# A nanobody against a histone deacetylase domain-containing protein

A phenylalanine sits on one of the target's helices, flanked by leucines and bordered by acidic side chains. This patch belongs to a histone deacetylase domain-containing protein from the Microgenomates group, and the binder is a nanobody.

Target sequence, possibly a single domain: MERSSNKNIKVGYFYVGKDVQHECREFSHPESAKRLSLIEKQINNNEHLSDLVFIPQSEVIEGCVELAHDLKYIDKIKSVSKRIRNKNWYLDRGDTYIDKGTFEAAYLAASTACAAIQYVTENKLNHAFCAIRPPGHHASSKEFGGFCIFNNVAIASKFFLNLCPDKKVLIIDWDTHFGNGTFSIVKKLDSIYFFDISTMRLAFFEDQSGMLDRYEQRSR

Starting nanobody: EVQLVESGGGLVQPGGSLRLSCAASGSIRRIILMAWYRQAPGKGRELVAGIFGRRFINYADSVKGRFTISRDNAKNTLYLQMNSLRPEDTAVYYCAFLAYLDGNDYPSRYWGQGTLVTVSS

Folding the sequences together gives this model.
């Protein structure tokens, strides 16, 4: 990435430029489209952010989700999403809902993260912000969970390494919950460092043992 | 088993052109990425151009407008047309496929042996 002067710093706001149905229709769910609407409202009301470059992603980047997920898992999500009619399905004890547009929404979210990587690596932007859903950090190569379908940041990181194979990636995850999905995908990759700031209370013994081992493996 | 064979490298004067080919053999079920990388002496390997899926193409900034990546229909052959060559383009060029083989649920990366391109006055 080329350094730029302060006058020429360009920041992209990336979003899905296509209406896709991924909603919990049966009850109020914390992972909802309202989250993106609130972010968009705050951005539009802030005079200091008027210089953002707004970039829609309306097409999937074919192959990107395969960078981090098994083909059987991808096909499962696609198949389940296509069978949805009038009610959401819940594939994990009620936390993660699936809607008829979920496969496309999750694929576009991952593709939007990859498009952001492409813009930065081509020196069209210095920084990129992705306002995307569903989220990703609990999704492993084979499993959904915690509102997550495809692991957007792991996909984007691997997409970057295909563009820049001799570079390295640092992932910083400061969500309250441990990014177990992200860790499971990237833990064996020497080119990706994973740093997670989360509450210790929920999984201290299990996560601490795995976290310490995993952090030491990645920091090299 | 998959084998990638590059051809078309050689010595060329600045401003000249070369066309690289990469033919894949073996039982490839599905290709995710087809790409050209290069490595100059003492430098790291960098992407030159790649095709994700059928039509998502990336070029390195240094080759944009001079190089064109393309593929042959159904033959699993990748091409790189290199025009207006510069001494800085001197490198070993490698093709790479990220692809599924039969029976696997995860993709593997395959590399060719490389072909040398020398641009010298």
């Amino acid at each position: 990435m080329e350094r730029s002067s302060n006058k020429n710093i360009k920041v992209g706001y990336f979003y899905v430029g296509k209406d896709v149905q991924h909603e919990c229709r049966e009850f109020s769910h914390p992972e909802s489209a309202k989250r993106l609407s609130l972010i968009e409202k705050q951005i539009n009301n802030n005079e200091h952010l008027s210089d953002l470059v707004f970039i829609p992603q309306s097409e999937v980047i074919e192959g990107c989700v395969e960078l981090a997920h098994d083909l059987k898992y991808i096909d499962k999500i696609k198949s389940v999403s296509k069978r949805i009619r009038n009610k959401n399905w819940y594939l994990d004890r009620g936390d993660t809902y699936i809607d008829k547009g979920t496969f496309e929404a999750a694929y576009l979210a991952a593709s939007t993260a990859c498009a952001a990587i492409q813009y930065v690596t081509e020196n069209k932007l210095n920084h990129a912000f992705c306002a995307i859903r569903p989220p990703g950090h609990h999704a492993s190569s084979k499993e959904f969970g915690g509102f997550c379908i495809f692991n957007n940041v792991a996909i984007a990181s691997k997409f970057f390494l295909n563009l820049c194979p001799d570079k390295k990636v640092l992932i910083i995850d400061w969500d309250t919950h441990f990014g177990n999905g992200t860790f499971s995908i990237v833990k064996k990759l020497d080119s990706i460092y994973f740093f997670d700031i989360s509450t210790m209370r929920l999984a201290f013994f299990e996560d601490q043992s795995g976290m310490l081992d995993r952090y030491e493996q990645r920091s090299r | 088993e998959v084998q990638l064979v590059e051809s078309g490298g050689g010595l060329v004067q600045p401003g000249g052109s070369l066309r690289l080919s990469c033919a894949a053999s073996g039982s490839i079920r599905r290709i995710i990425l087809m790409a050209w990388y290069r490595q100059a002496p003492g430098k790291g390997r960098e992407l030159v151009a790649g095709i994700f899926g059928r039509r998502f193409i990336n070029y390195a900034d240094s080759v944009k407008g001079r190089f064109t990546i393309s593929r042959d229909n159904a033959k699993n052959t990748l091409y790189l047309q290199m025009n207006s060559l510069r001494p800085e383009d001197t490198a070993v060029y490698y093709c790479a496929f990220l692809a599924y083989l039969d029976g696997n649920d995860y993709p593997s990366r395959y590399w060719g042996q490389g072909t040398l391109v020398t641009v010298s006055s």

Numbering is sequential along each chain, without an antibody scheme. Every structure and reported effect on binding comes from computation, not experiment.

The binder's CDR2 loop lies against target Phe159, while CDR1 and the framework meet target Asn162 and Leu163. Each step makes substitutions in the best design so far and is compared with it.

## Step 1: G53R/F56W

In CDR2, Gly53 grazes target Glu62, and Phe56 packs against target Ile61, Gln118 and Phe159. Enlarging both is predicted to impair binding. No reliable pose emerges; crowding is plausible, but either substitution could be responsible.

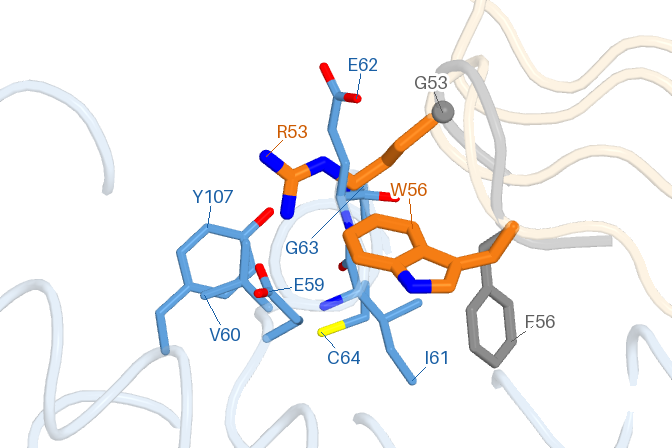
G53R/F56W overlaid on the earlier pose near target Ile61 and Glu62, with old side chains gray, new ones orange and target residues blue. In every panel, a dashed line is a polar contact in that particular model; the text follows the consensus of the predictions, so the two can differ.

## Step 2: G53N/Y106A

Gly53, beside target Glu62, becomes asparagine, and CDR3's Tyr106, which has no steady target contact, becomes alanine. Predicted affinity falls, and the pose is uncertain. Both position 53 variants suggest that the loop prefers glycine, though neither isolates it.

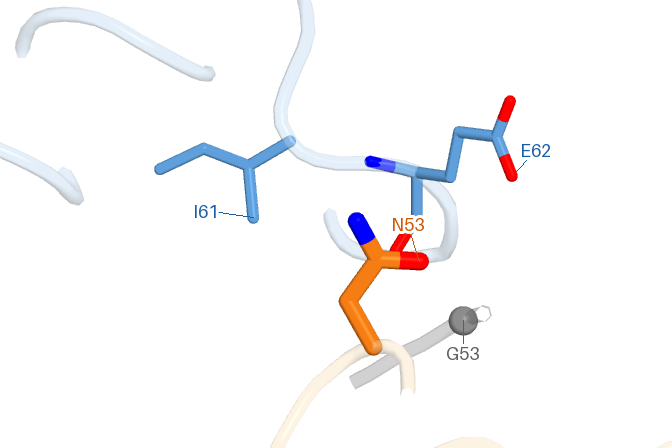
G53N beside target Ile61 and Glu62.

## Step 3: F56Y/Y59L

Phe56 lies against target Ile61, Gln118 and Phe159, while Tyr59, also in CDR2, brushes target Glu122. Predicted binding is essentially unchanged, so the starting design stays. Tyr56 keeps only the Ile61 contact and Leu59 still brushes Glu122, hinting that Phe56's wider packing is dispensable.

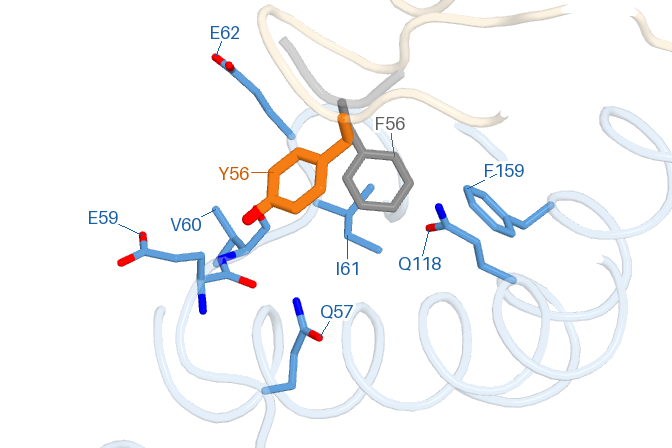
F56Y near target Ile61, Gln118 and Phe159.

## Step 4: F52H/Y100L

CDR2's Phe52 packs against target Leu67, Phe159 and Asn162, and CDR3's Tyr100 against target Glu66 and Leu71. With these substitutions, predicted affinity is lower and the binder cannot be placed confidently. Both remove a broad six-membered ring, which may cost packing surface.

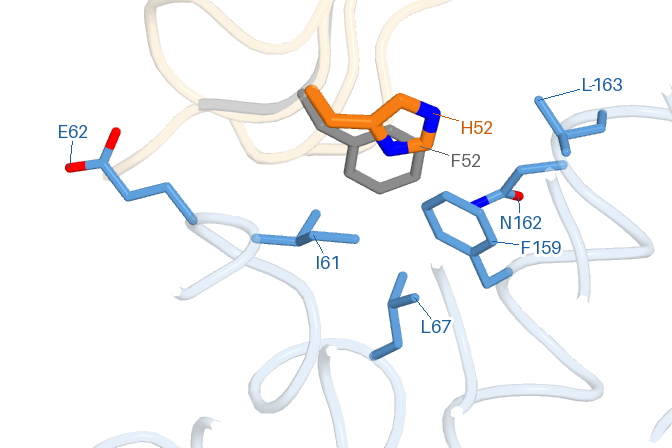
F52H among target Leu67, Phe159 and Asn162.

## Step 5: F52Y/D105E

Phe52, against target Leu67, Phe159 and Asn162, gains a hydroxyl. CDR3's Asp105, salt-bridged to target Lys72, is lengthened. The pair is predicted to improve binding, and both are carried forward.

Tyr52 packs against target Phe159 and Leu163 and hydrogen-bonds to the Phe159 backbone, while Glu105 has no steady contact. Binder Leu33 and Tyr37 now engage target Leu163, and the binder's Ile57 backbone bonds to target Gln118. Tyrosine, combining packing with a polar anchor, is the likelier contributor, although the two substitutions are not separated.

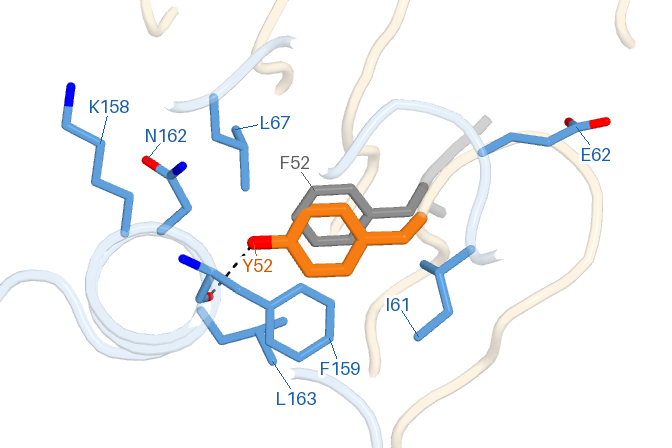
F52Y near target Phe159 and Leu163.

## Step 6: R30K/Y59R

CDR1's Arg30 forms a salt bridge with target Glu66, and Tyr59 now hydrogen-bonds through its backbone to target Glu122. Predicted binding is weaker after these substitutions. Lys30 keeps the bridge, but Arg59 only grazes Glu122, and binder Leu33 and Tyr37 lose contacts with target Leu163. Placing opposite charges nearby seems not to make up for those losses.

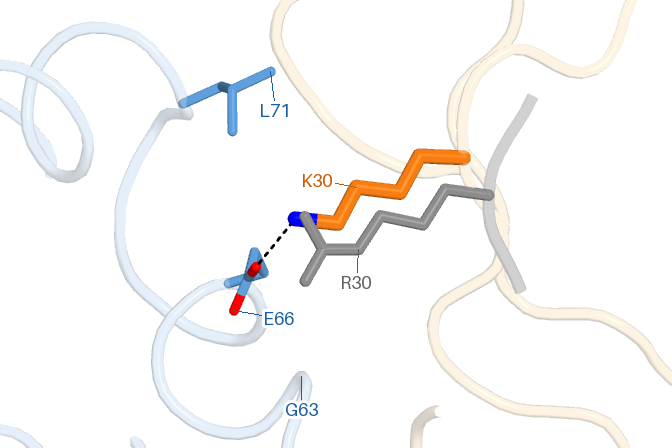
R30K near target Glu66 and Leu71.

## Step 7: Y100F

Tyr100, by now resting only on target Leu71, loses its hydroxyl. Predicted affinity rises, and Phe100 joins the best design so far. The ring packs against both target Glu66 and Leu71, probably settling more easily without a polar group to accommodate.

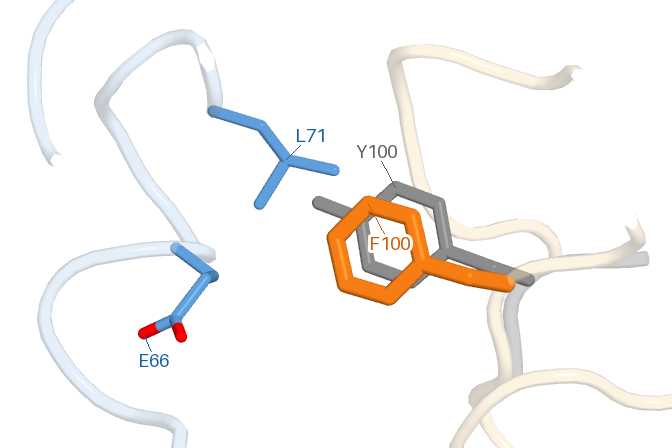
Y100F beside target Glu66 and Leu71.

## Step 8: G53P/R54H

Gly53 lightly touches target Glu62, to which neighboring Arg54 makes a backbone hydrogen bond. Predicted affinity falls sharply. The pose shifts: Pro53 has no steady contact, His54 meets target Gln118 and Phe159, and binder Tyr37 loses its bond to target Asn162. Proline's rigidity or the loss of arginine beside an acidic loop could explain the displacement.

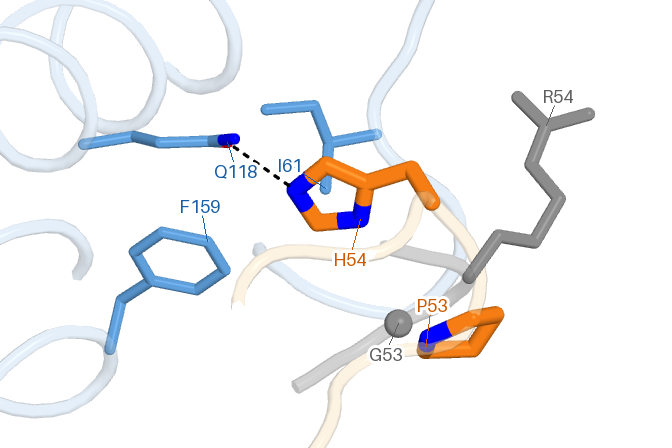
G53P/R54H near target Ile61, Gln118 and Phe159, with the old binder overlaid on the new pose.

## Step 9: I32F

CDR1's Ile32 rests against target Gly63. Phenylalanine here is predicted to impair binding severely, and no dependable pose is found. Packing against glycine means approaching the target's backbone, which probably leaves too little room for a ring.

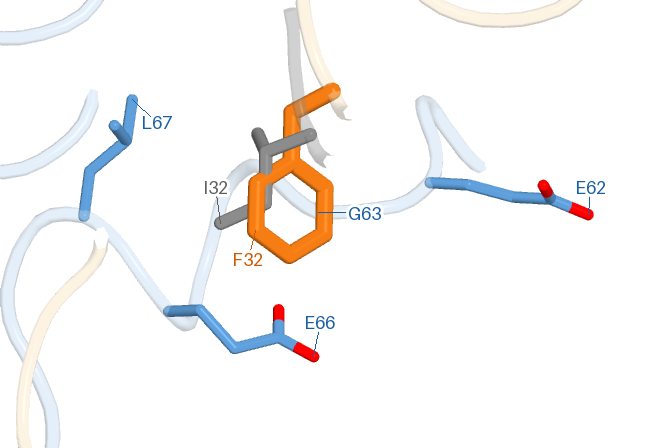
I32F near target Gly63, Glu66 and Leu67.

## Step 10: Y52L

Tyr52 bonds to the target's Phe159 backbone and packs against Phe159 and Leu163. With leucine, predicted binding is much weaker. Leu52 touches target Gly63, Cys64 and Phe159 but makes no hydrogen bond, and binder Leu33 and Tyr37 lose hold of target Leu163. Hydrophobicity alone appears insufficient here.

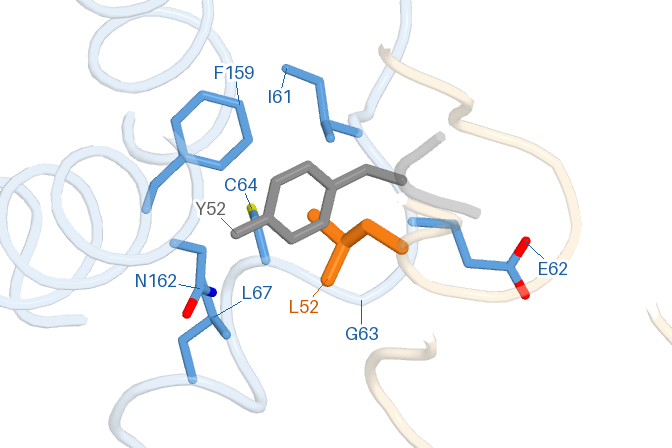
Y52L among target Gly63, Cys64 and Phe159.

## Step 11: N58L

CDR2's Asn58 hydrogen-bonds to target Gln118 and packs against it and Leu163. The substitution lowers predicted affinity. Leu58 preserves the packing but cannot supply the bond, so Gln118 may need a polar side chain as a partner.

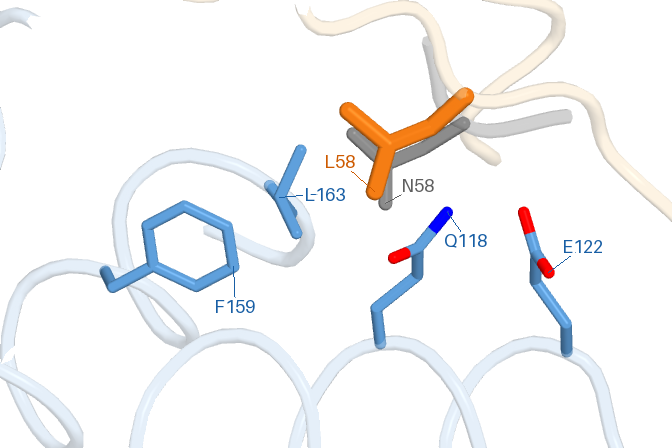
N58L near target Gln118 and Leu163.

## Step 12: G50V/F56Y

Gly50 in CDR2 barely reaches target Leu163, and Phe56 contacts target Ile61, Gln118 and Phe159. Predicted affinity is far lower, with no trustworthy pose. Since Tyr56 was tolerated in step 3, albeit in another background, suspicion falls on valine crowding Leu163.

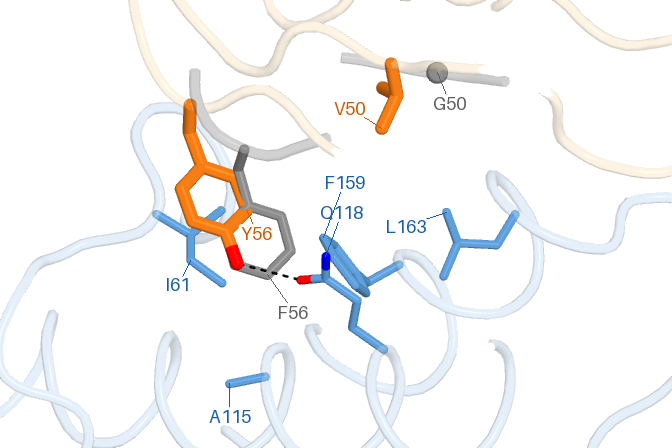
G50V/F56Y near target Ile61, Phe159 and Leu163.

## Step 13: Y52K/R54F

Tyr52 engages target Phe159 and Leu163, while Arg54's backbone bonds to target Glu62. These substitutions are predicted to impair binding greatly, and the pose is unresolved. Moving positive charge from an acidic neighborhood to a hydrophobic one plausibly suits neither position.

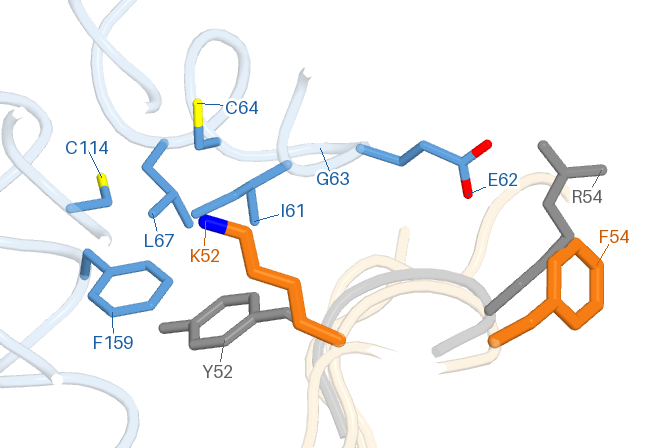
Y52K/R54F overlaid on the earlier pose near target Glu62, Leu67 and Phe159.

## Step 14: F56N/N58L

Phe56 packs against target Ile61, Gln118 and Phe159, and Asn58 supplies a hydrogen bond to Gln118. Predicted binding is stronger, and both substitutions are kept.

Asn56 takes over the bond to target Gln118 while still touching Ile61, and Leu58 packs against target Gln118, Glu122 and Leu163. Leu58 alone was unfavorable in step 11, so Asn56 turns the result around, probably by restoring Gln118's polar partner. A substitution's value can depend on its neighbors.

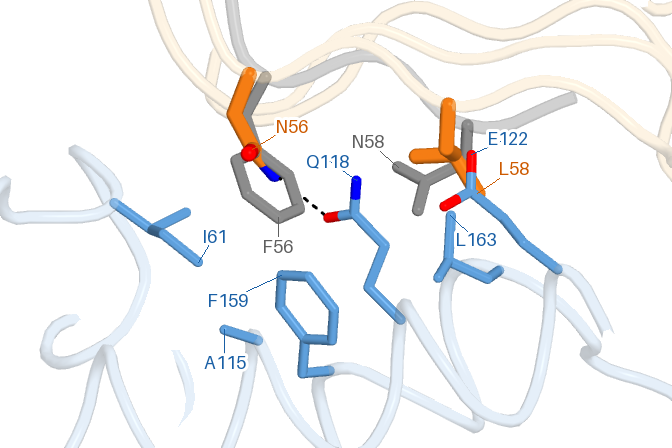
F56N/N58L near target Ile61, Gln118, Glu122 and Leu163.

## Step 15: I32V/L33Y

In CDR1, Ile32 touches target Gly63, and Leu33 lies against target Asn162 and Leu163. Predicted affinity falls steeply. Val32 and Tyr33 retain those contacts, but binder Tyr37 and Tyr52 lose theirs with Leu163. The bulkier Tyr33 may push its neighbors away, though Val32 could contribute.

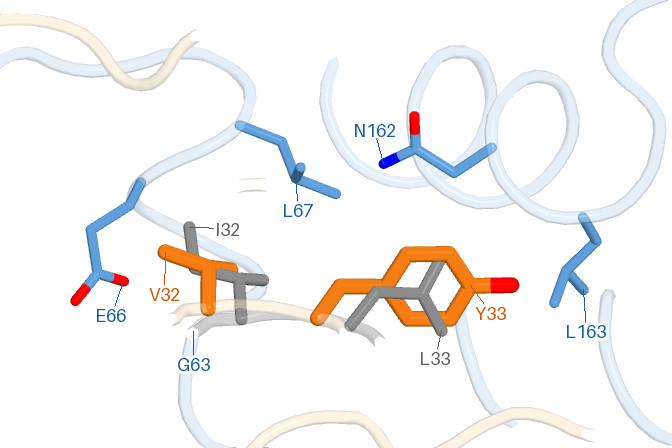
I32V/L33Y near target Gly63, Asn162 and Leu163.

## Step 16: N56H/E105D

Asn56 touches target Ile61 and bonds to Gln118, while Glu105 skims target Leu71. The pair is predicted to impair binding. His56 keeps both contacts and Asp105 regains the salt bridge to target Lys72, yet binder Leu33 and Tyr37 disengage from target Leu163. That hold may be worth more than a peripheral salt bridge.

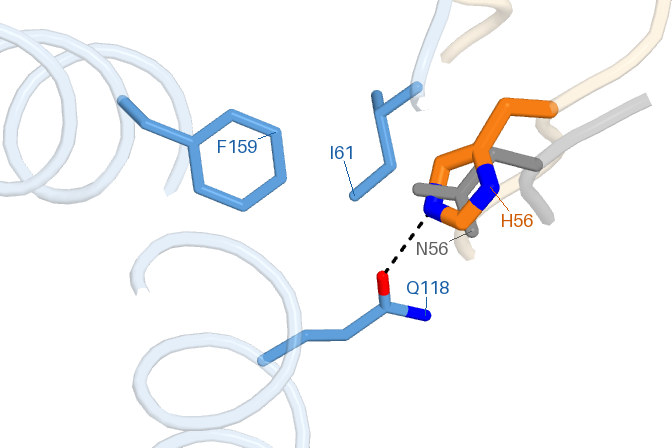
N56H near target Ile61, Gln118 and Phe159.

## Step 17: Y59W

Tyr59 hydrogen-bonds through its backbone to target Glu122. With tryptophan, predicted affinity is much lower. The bond survives, but binder Leu47 loses target Leu163 and binder Leu58 loses target Glu122. The larger ring may disturb its neighbors, although these small changes do not fully explain so large a drop.

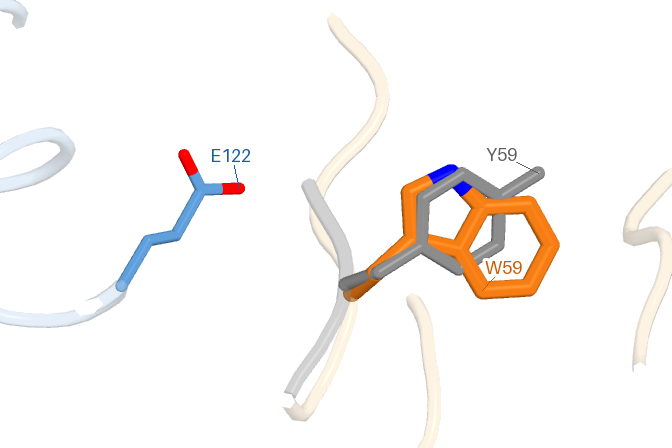
Y59W beside target Glu122.

## What this target wants from a binder

The best design overall comes from step 14 and carries F52Y/F56N/N58L/Y100F/D105E. Its predicted binding is much stronger than the starting design's, and its interface is modelled with confidence.

Final nanobody: EVQLVESGGGLVQPGGSLRLSCAASGSIRRIILMAWYRQAPGKGRELVAGIYGRRNILYADSVKGRFTISRDNAKNTLYLQMNSLRPEDTAVYYCAFLAFLDGNEYPSRYWGQGTLVTVSS

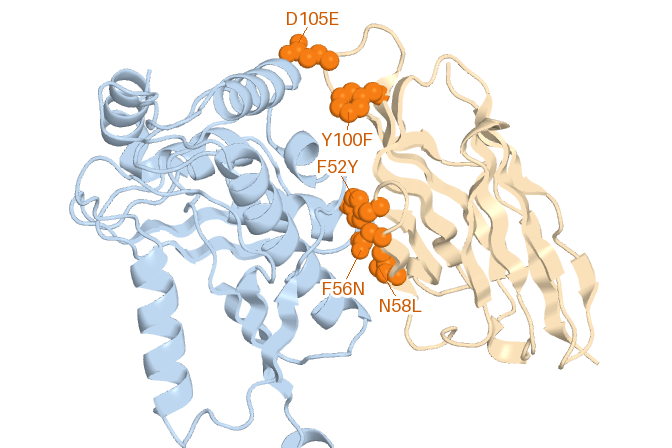
The final complex, with the target pale blue, the binder pale orange and side chains that differ from the start as orange spheres.

The predictions favor a close hold on target Phe159, Asn162 and Leu163. Binder Tyr52 supplies an aromatic ring and a hydrogen bond to the target backbone. Binder Leu33, Leu47 and Leu58 surround Leu163 with aliphatic side chains, while framework Tyr37 bonds to the backbone of Asn162 and Leu163.

Around this core, they favor a small polar partner for target Gln118, best supplied by binder Asn56 paired with Leu58, and phenylalanine at binder position 100 against target Glu66 and Leu71. Binder Arg30, Arg54 and Arg55 form modelled salt bridges with target Glu66, Glu62 and Glu59, respectively.

They disfavor large rings at binder positions 32 and 59 and leucine at 52. Paired substitutions also caution, less firmly, against extra bulk at 33 or replacing Gly50 and Gly53. Above all, they argue against gaining peripheral contacts at the cost of the hold on target Leu163.